# A nanobody against the helical face of HPr

The surface this nanobody covers on HPr, a bacterial phosphocarrier protein, is a patch of nonpolar helical side chains bordered by polar and charged residues, many of them on loops and a strand. Every structure and binding verdict here comes from computation rather than experiment.

Target sequence: MISQQVKVQNKIGLHARPASMLVTAADKYQSQITIWNGDRSGNAKSMINLLALRVKMNDVITIQADGIDEKEAVAALTELVESKFGEE

Starting nanobody: EVQLVESGGGLVKPGGSLRLSCAASGFTIEDYSMFWFRQAPGKEREFVSAIDDVDDAYYADSVKGRFTISRDNAKNSLYLQMNSLRAEDTAVYYCVTFIYRGGKLVSYWGQGTLVTVSS

Predicted starting complex, target first:
């Protein structure tokens, strides 16, 4: 199990489009992937869970992965968030 | 108490249109993501559409381009405009939200409204 913190810097945060992109990226990995926003946590492979986290611009989230490809999963999802999902 | 009440279902011919409504009470829909799910006879519930708290929308591939989710925050109501309806859209449609309560994610579902698409 590994985790990494990353600041969300796209203006609208984890709205439906970035949430969909994150689910798509997470589905490539076998690891269990959990996103934390404060006390709220959600399965990164679940659109419902991600939207329920209510992640906003400037929130610091934790990407946690546990599995055979956990390092690759955390690295890929961190990079996606750092790229601001291709948004301003 | 959170309540979701769907309406607007009915019988429609293929190619037709319907507009579903969901009246919400016990919470402010403006602050939450809202969802439409459906369940066809003999099948599991499936995701149809979501609208988040900034009005960004997401759709299942099977309905993209034909269905439009929207809401009226002043009326605390959610809508689903369904165009170009097909037989496979026949299902009970549910209005749904998910809210954290005491550290747990709780699902709230309406009773559903039936949409039948048939010649």
């Amino acid at each position: 199990m590994i985790s990494q913190q990353v600041k969300v810097q796209n203006k609208i945060g984890l709205h439906a489009r970035p949430a969909s992109m994150l689910v798509t990226a997470a589905d490539k990995y076998q690891s269990q992937i959990t996103i934390w926003n404060g006390d709220r946590s959600g399965n990164a492979k679940s659109m419902i869970n991600l939207l329920a986290l209510r992640v906003k611009m400037n929130d610091v989230i934790t990407i946690q992965a546990d599995g055979i490809d956990e390092k690759e999963a955390v690295a890929a999802l961190t990079e996606l968030v750092e790229s601001k999902f291709g948004e301003e | 108490e959170v309540q979701l009440v769907e309406s607007g279902g009915g019988l429609v011919k293929p190619g037709g249109s319907l507009r579903l409504s969901c009246a919400a009470s016990g919470f402010t829909i403006e602050d939450y993501s809202m969802f439409w799910f459906r369940q066809a006879p003999g099948k599991e519930r499936e995701f149809v559409s979501a609208i988040d708290d900034v009005d960004d929308a997401y759709y299942a591939d099977s309905v993209k381009g034909r269905f439009t989710i929207s809401r009226d925050n002043a009326k605390n109501s959610l809508y689903l405009q369904m165009n170009s309806l097909r037989a496979e859209d026949t299902a009970v449609y549910y209005c749904v939200t998910f809210i954290y309560r005491g550290g747990k994610l709780v699902s709230y579902w309406g009773q559903g409204t039936l949409v039948t698409v048939s010649s």

Numbering is sequential along each chain and follows no antibody scheme. The patch comprises target M47, I48, L51, A52 and L53. At the start, binder S33, F35, F37, Y58, F98, Y100 and L105 lie against it, while CDR2 aspartates reach target H15, A16, R17 and K56 at the rim. Each mutant is made from, and compared with, the best design so far, called the incumbent.

## 1. D31->S/D52->R/Y58->H

After D31->S/D52->R/Y58->H, the predicted affinity is much lower. In the incumbent, binder D31 forms a backbone hydrogen bond with target R54, binder D52 bonds to the backbone of target A16, and binder Y58 lies against target S20 and M47. The mutant cannot be placed reliably. A long cationic arginine may be a poor replacement for a short hydrogen-bond acceptor, but the three effects cannot be separated.

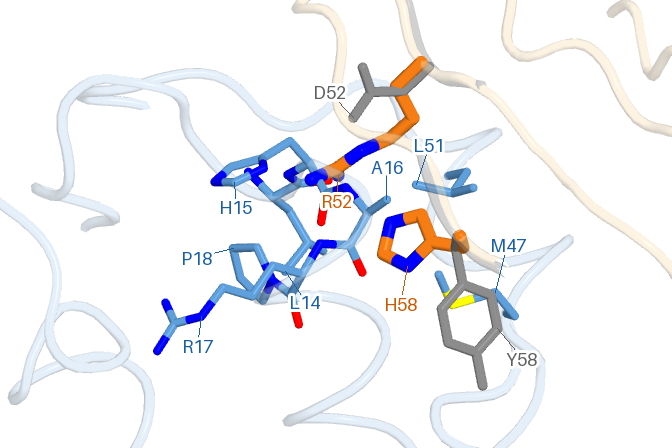
D52->R/Y58->H overlaid on the incumbent's pose near target H15, A16 and M47, with old side chains gray, new ones orange and target residues blue. Here and below, any dashes link polar atoms that lie close in one sampled model; the text follows the consensus of the predictions, so the two can differ.

## 2. F35->Y/D53->Q/D56->Q

F35->Y/D53->Q/D56->Q weakens predicted binding. It adds a hydroxyl to a CDR1 ring resting on target I48 and L51, and neutralizes the aspartates that engage target K56 and H15. Any of these changes could be costly, and the new pose is too uncertain to say which.

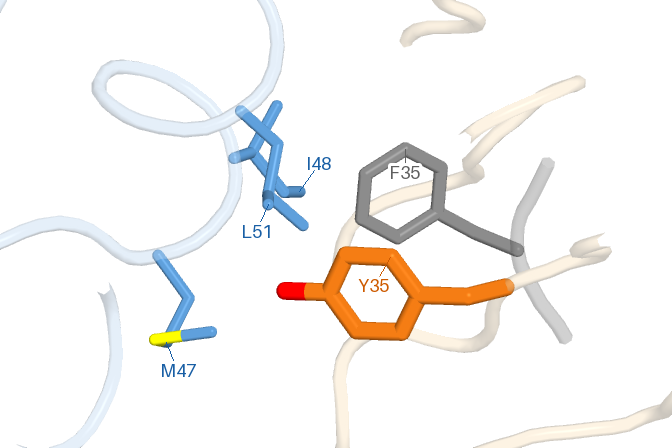
F35->Y beside target M47, I48 and L51.

## 3. D53->L

The effect of D53->L on computed binding is a reduction. Binder D53 forms a salt bridge with target K56, which leucine cannot do. Loss of that charge pair is the likely cause, although no dependable pose emerges to confirm it.

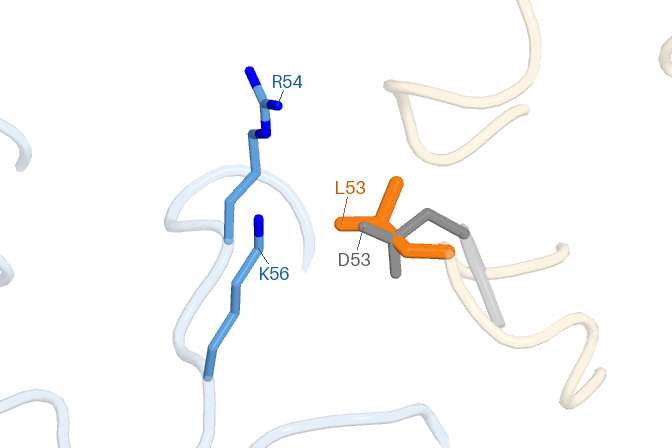
D53->L with target R54 and K56.

## 4. D31->Y/S33->A/L105->Y

The combination D31->Y/S33->A/L105->Y is predicted to be strongly unfavorable for binding. The original residues meet target R54, L51 and A52, respectively. Two bulky rings might crowd these sites, or the serine hydroxyl might be missed, but the mutant's placement is unresolved.

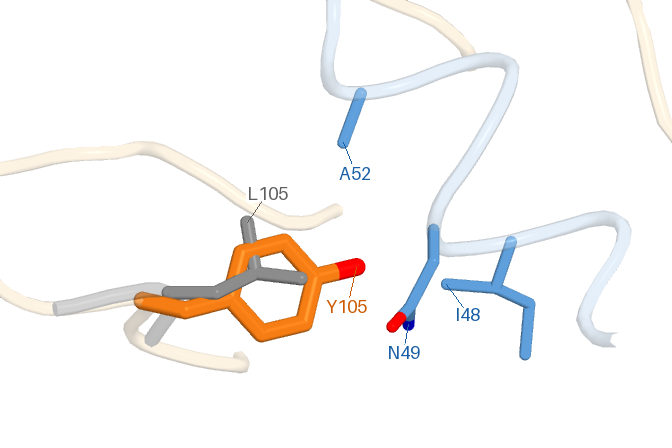
L105->Y overlaid on the incumbent's pose near target I48, N49 and A52.

## 5. Y100->F

With Y100->F set against the incumbent, the predicted advantage goes to the mutant. In CDR3, Y100 rests on target R40 and A52 and hydrogen-bonds to the backbone of target S41. Phenylalanine gives up that bond, keeps both packing partners and adds target L53, while binder Y32 gains contact with target R54. Plausibly, the hydroxyl costs more to strip of water than its bond repays. F100 is carried forward.

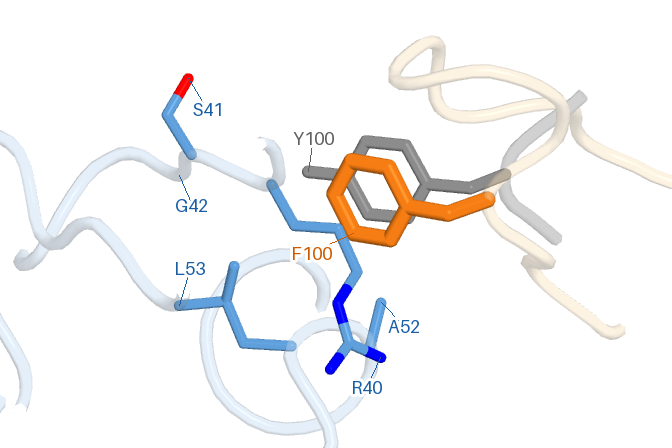
Y100->F among target R40, S41, A52 and L53.

## 6. S33->F

The binder with S33->F is expected to bind far less avidly than the incumbent. The small CDR1 serine already touches target L51, so there is probably no room for a phenyl ring. Crowding remains an inference, since the mutant finds no convincing placement.

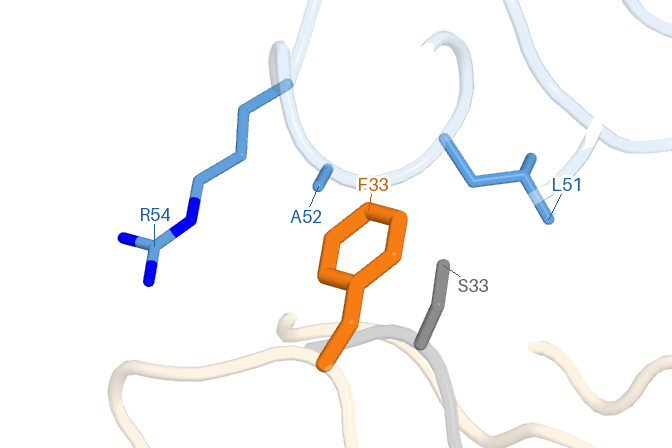
S33->F near target L51, A52 and R54.

## 7. F35->W/D56->Y/G103->Y

After F35->W/D56->Y/G103->Y, the modelled affinity is higher. Binder W35 keeps target I48 and L51, and its broader ring also reaches M47. Binder Y56 lies against target H15, A16 and R17, without the aspartate's hydrogen bonds. Binder Y103 rests on target D39, which glycine only grazes.

Elsewhere, binder D52 gains packing with target A16 and L51, and binder L105 with target N49. Wider coverage may explain the gain, but no single substitution can take the credit. All three pass into the new incumbent.

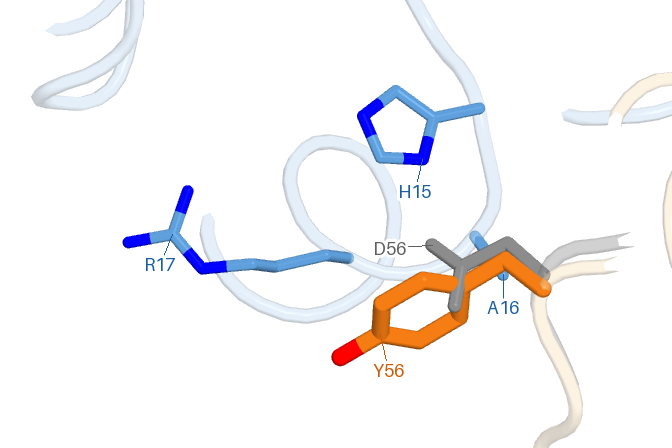
D56->Y beside target H15, A16 and R17.

## 8. W35->V

W35->V greatly weakens predicted binding. Valine retains target I48 but loses M47 and L51, and binder D52 loses its packing against target A16 and L51. Nonpolar character alone seems insufficient here: the side chain apparently must be broad enough to span the patch.

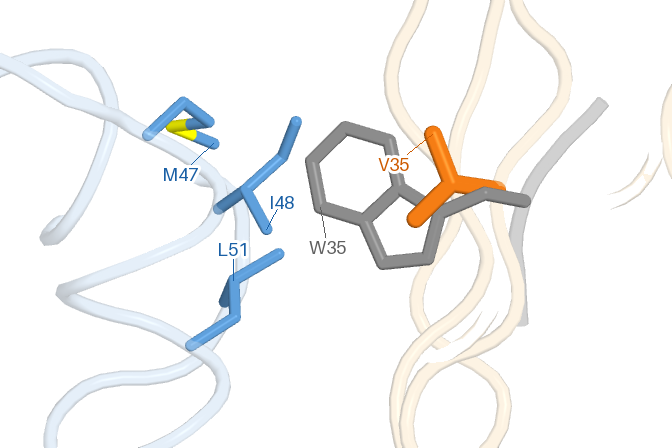
W35->V with target M47, I48 and L51.

## 9. Y56->D

The effect of Y56->D on computed binding, judged against the incumbent, is an improvement. The restored aspartate hydrogen-bonds to target H15 and still touches A16. It gives up the ring's packing on target H15 and R17, and binder D52 loses its packing on target A16.

A polar partner thus seems to suit the histidine better than a large ring does. The reversion also implies that the gain in mutant 7 comes from W35, Y103 or both. D56 is carried forward with them.

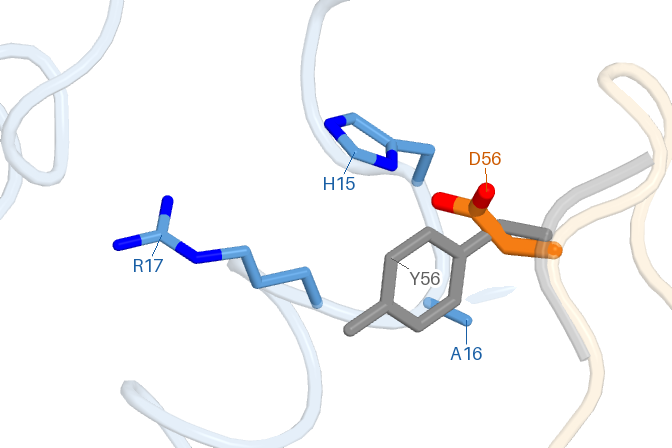
Y56->D beside target H15, A16 and R17.

## 10. Y58->A

The substitution Y58->A is computed to be strongly unfavorable for binding. This CDR2 tyrosine leans on target M47, whereas alanine makes no lasting contact with HPr. Aromatic rings pair well with methionine, and the truncation probably leaves this part of the patch less covered.

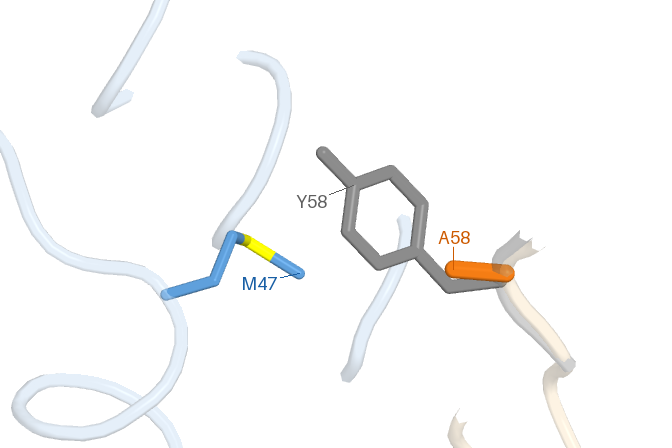
Y58->A next to target M47.

## 11. W35->F/F100->I/L105->R

Between W35->F/F100->I/L105->R and the incumbent, the predicted advantage lies with the incumbent by a wide margin. Two side chains on the patch shrink, and a charge replaces the leucine that meets target N49 and A52. Poorer nonpolar packing is a reasonable guess, but there is no trustworthy pose and the blame cannot be divided.

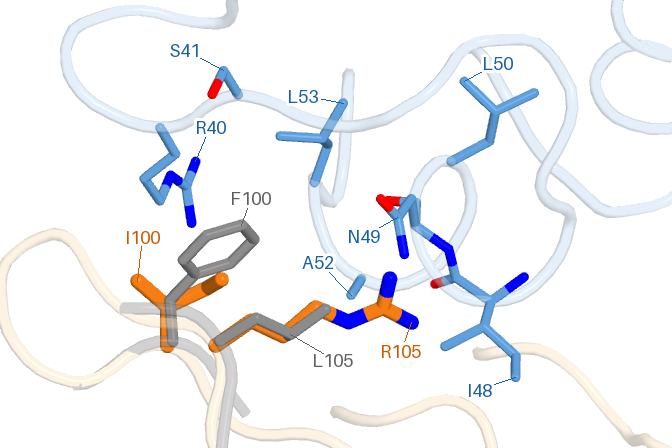
F100->I/L105->R overlaid on the incumbent's pose near target R40, N49, A52 and L53.

## 12. F100->D

The binder with F100->D is expected to hold HPr far less tightly than the incumbent. Aspartate still touches target R40, though no salt bridge appears, and it loses target A52 and L53. Binder L105 also parts from target N49. A nearby arginine apparently cannot compensate for putting a carboxylate beside nonpolar residues.

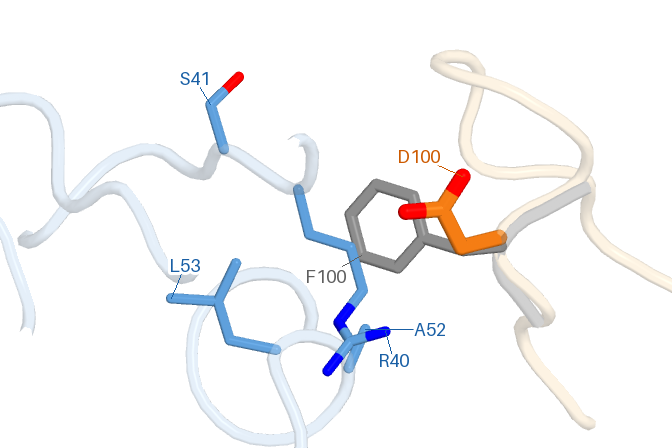
F100->D among target R40, S41, A52 and L53.

## 13. F98->Y

After F98->Y, the predicted affinity is about the same. Either CDR3 ring sits against target I48, and the hydroxyl finds no new partner on HPr, suggesting that it is merely tolerated. The incumbent keeps F98.

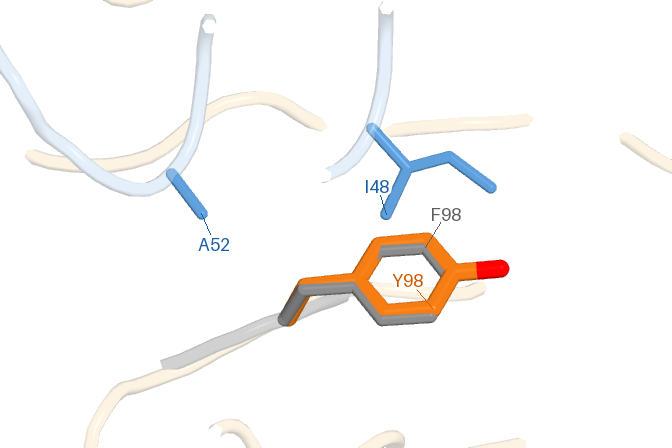
F98->Y near target I48 and A52.

## 14. F100->Y

F100->Y weakens modelled binding. Tyrosine keeps target R40, A52 and L53 and regains the hydrogen bond to the backbone of target S41. Binder D56 gains packing on target H15, while binder L105 loses target N49. Since both rings reach L53 here, that contact alone cannot explain the preference for phenylalanine. The cost of accommodating the hydroxyl remains a plausible reason.

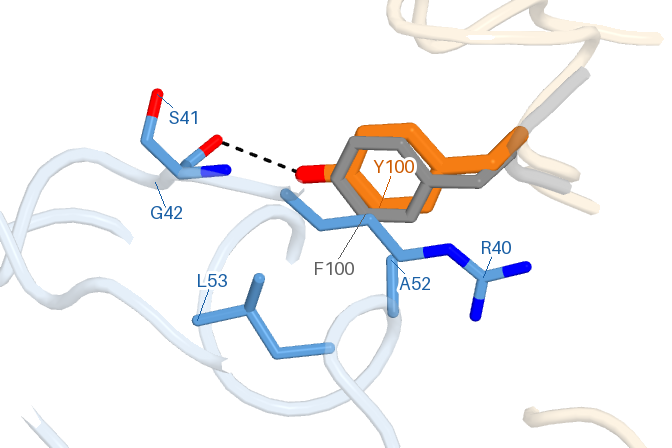
F100->Y with target R40, S41, A52 and L53.

## 15. F100->L

The effect of F100->L on predicted binding is a large reduction. Leucine touches the same target residues, R40, A52 and L53, so its own contacts do not explain the result. Binder L105, however, loses both target N49 and A52. The flat ring may fill the site better and help hold CDR3 against the helix.

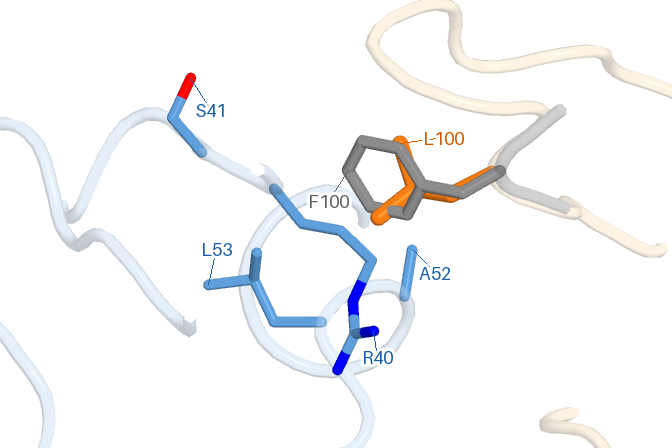
F100->L among target R40, S41, A52 and L53.

## 16. S33->L/F98->L/F100->D

The combination S33->L/F98->L/F100->D is predicted to be strongly unfavorable for binding. It adds bulk against target L51, removes a ring from target I48 and puts a charge where the incumbent meets target A52 and L53. No reliable pose results. F100->D is very damaging alone and could suffice, so the other two cannot be judged.

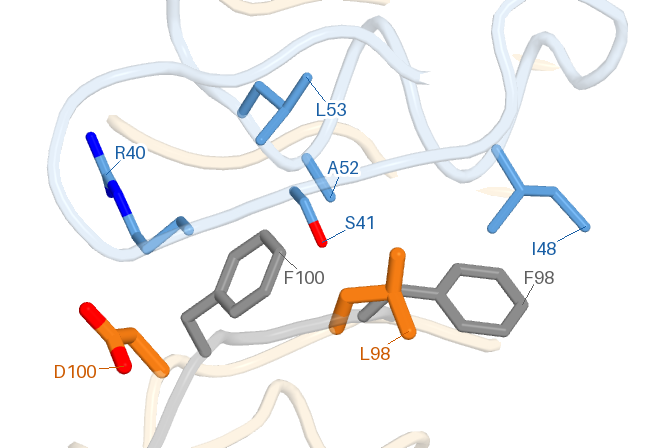
F98->L/F100->D overlaid on the incumbent's pose near target R40, I48, A52 and L53.

## The resulting design

The best design is mutant 9, which differs from the start by F35->W/Y100->F/G103->Y. Its predicted binding is far better than that of the starting nanobody, and its interface is modelled with confidence.

Final sequence: EVQLVESGGGLVKPGGSLRLSCAASGFTIEDYSMWWFRQAPGKEREFVSAIDDVDDAYYADSVKGRFTISRDNAKNSLYLQMNSLRAEDTAVYYCVTFIFRGYKLVSYWGQGTLVTVSS

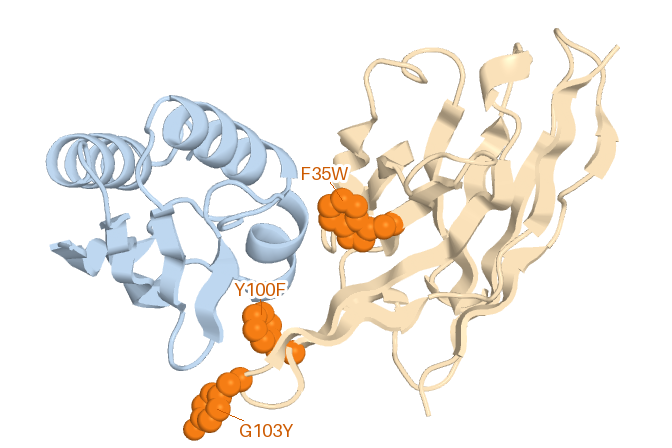
The whole final complex, with HPr pale blue, the nanobody pale orange and the side chains changed by F35->W/Y100->F/G103->Y as orange spheres.

## What HPr wants from a binder

The predictions favor aromatic cover over the nonpolar patch. Binder W35 spans target M47, I48 and L51, and binder Y58 adds a second ring on M47. At binder position 100, against target R40, A52 and L53, phenylalanine is preferred to tyrosine and greatly preferred to leucine or aspartate. Position 98 accepts either phenylalanine or tyrosine over target I48. The favored design also keeps binder L105 on target N49 and A52 and places binder Y103 on target D39, although neither is tested alone.

At the rim, the predictions favor short acidic side chains: binder D53 for the salt bridge to target K56, and binder D56 for the hydrogen bond to target H15. They argue against leucine at 53, tyrosine at 56, a bulky replacement for S33, small side chains at 35 or 58, and a negative charge at 100.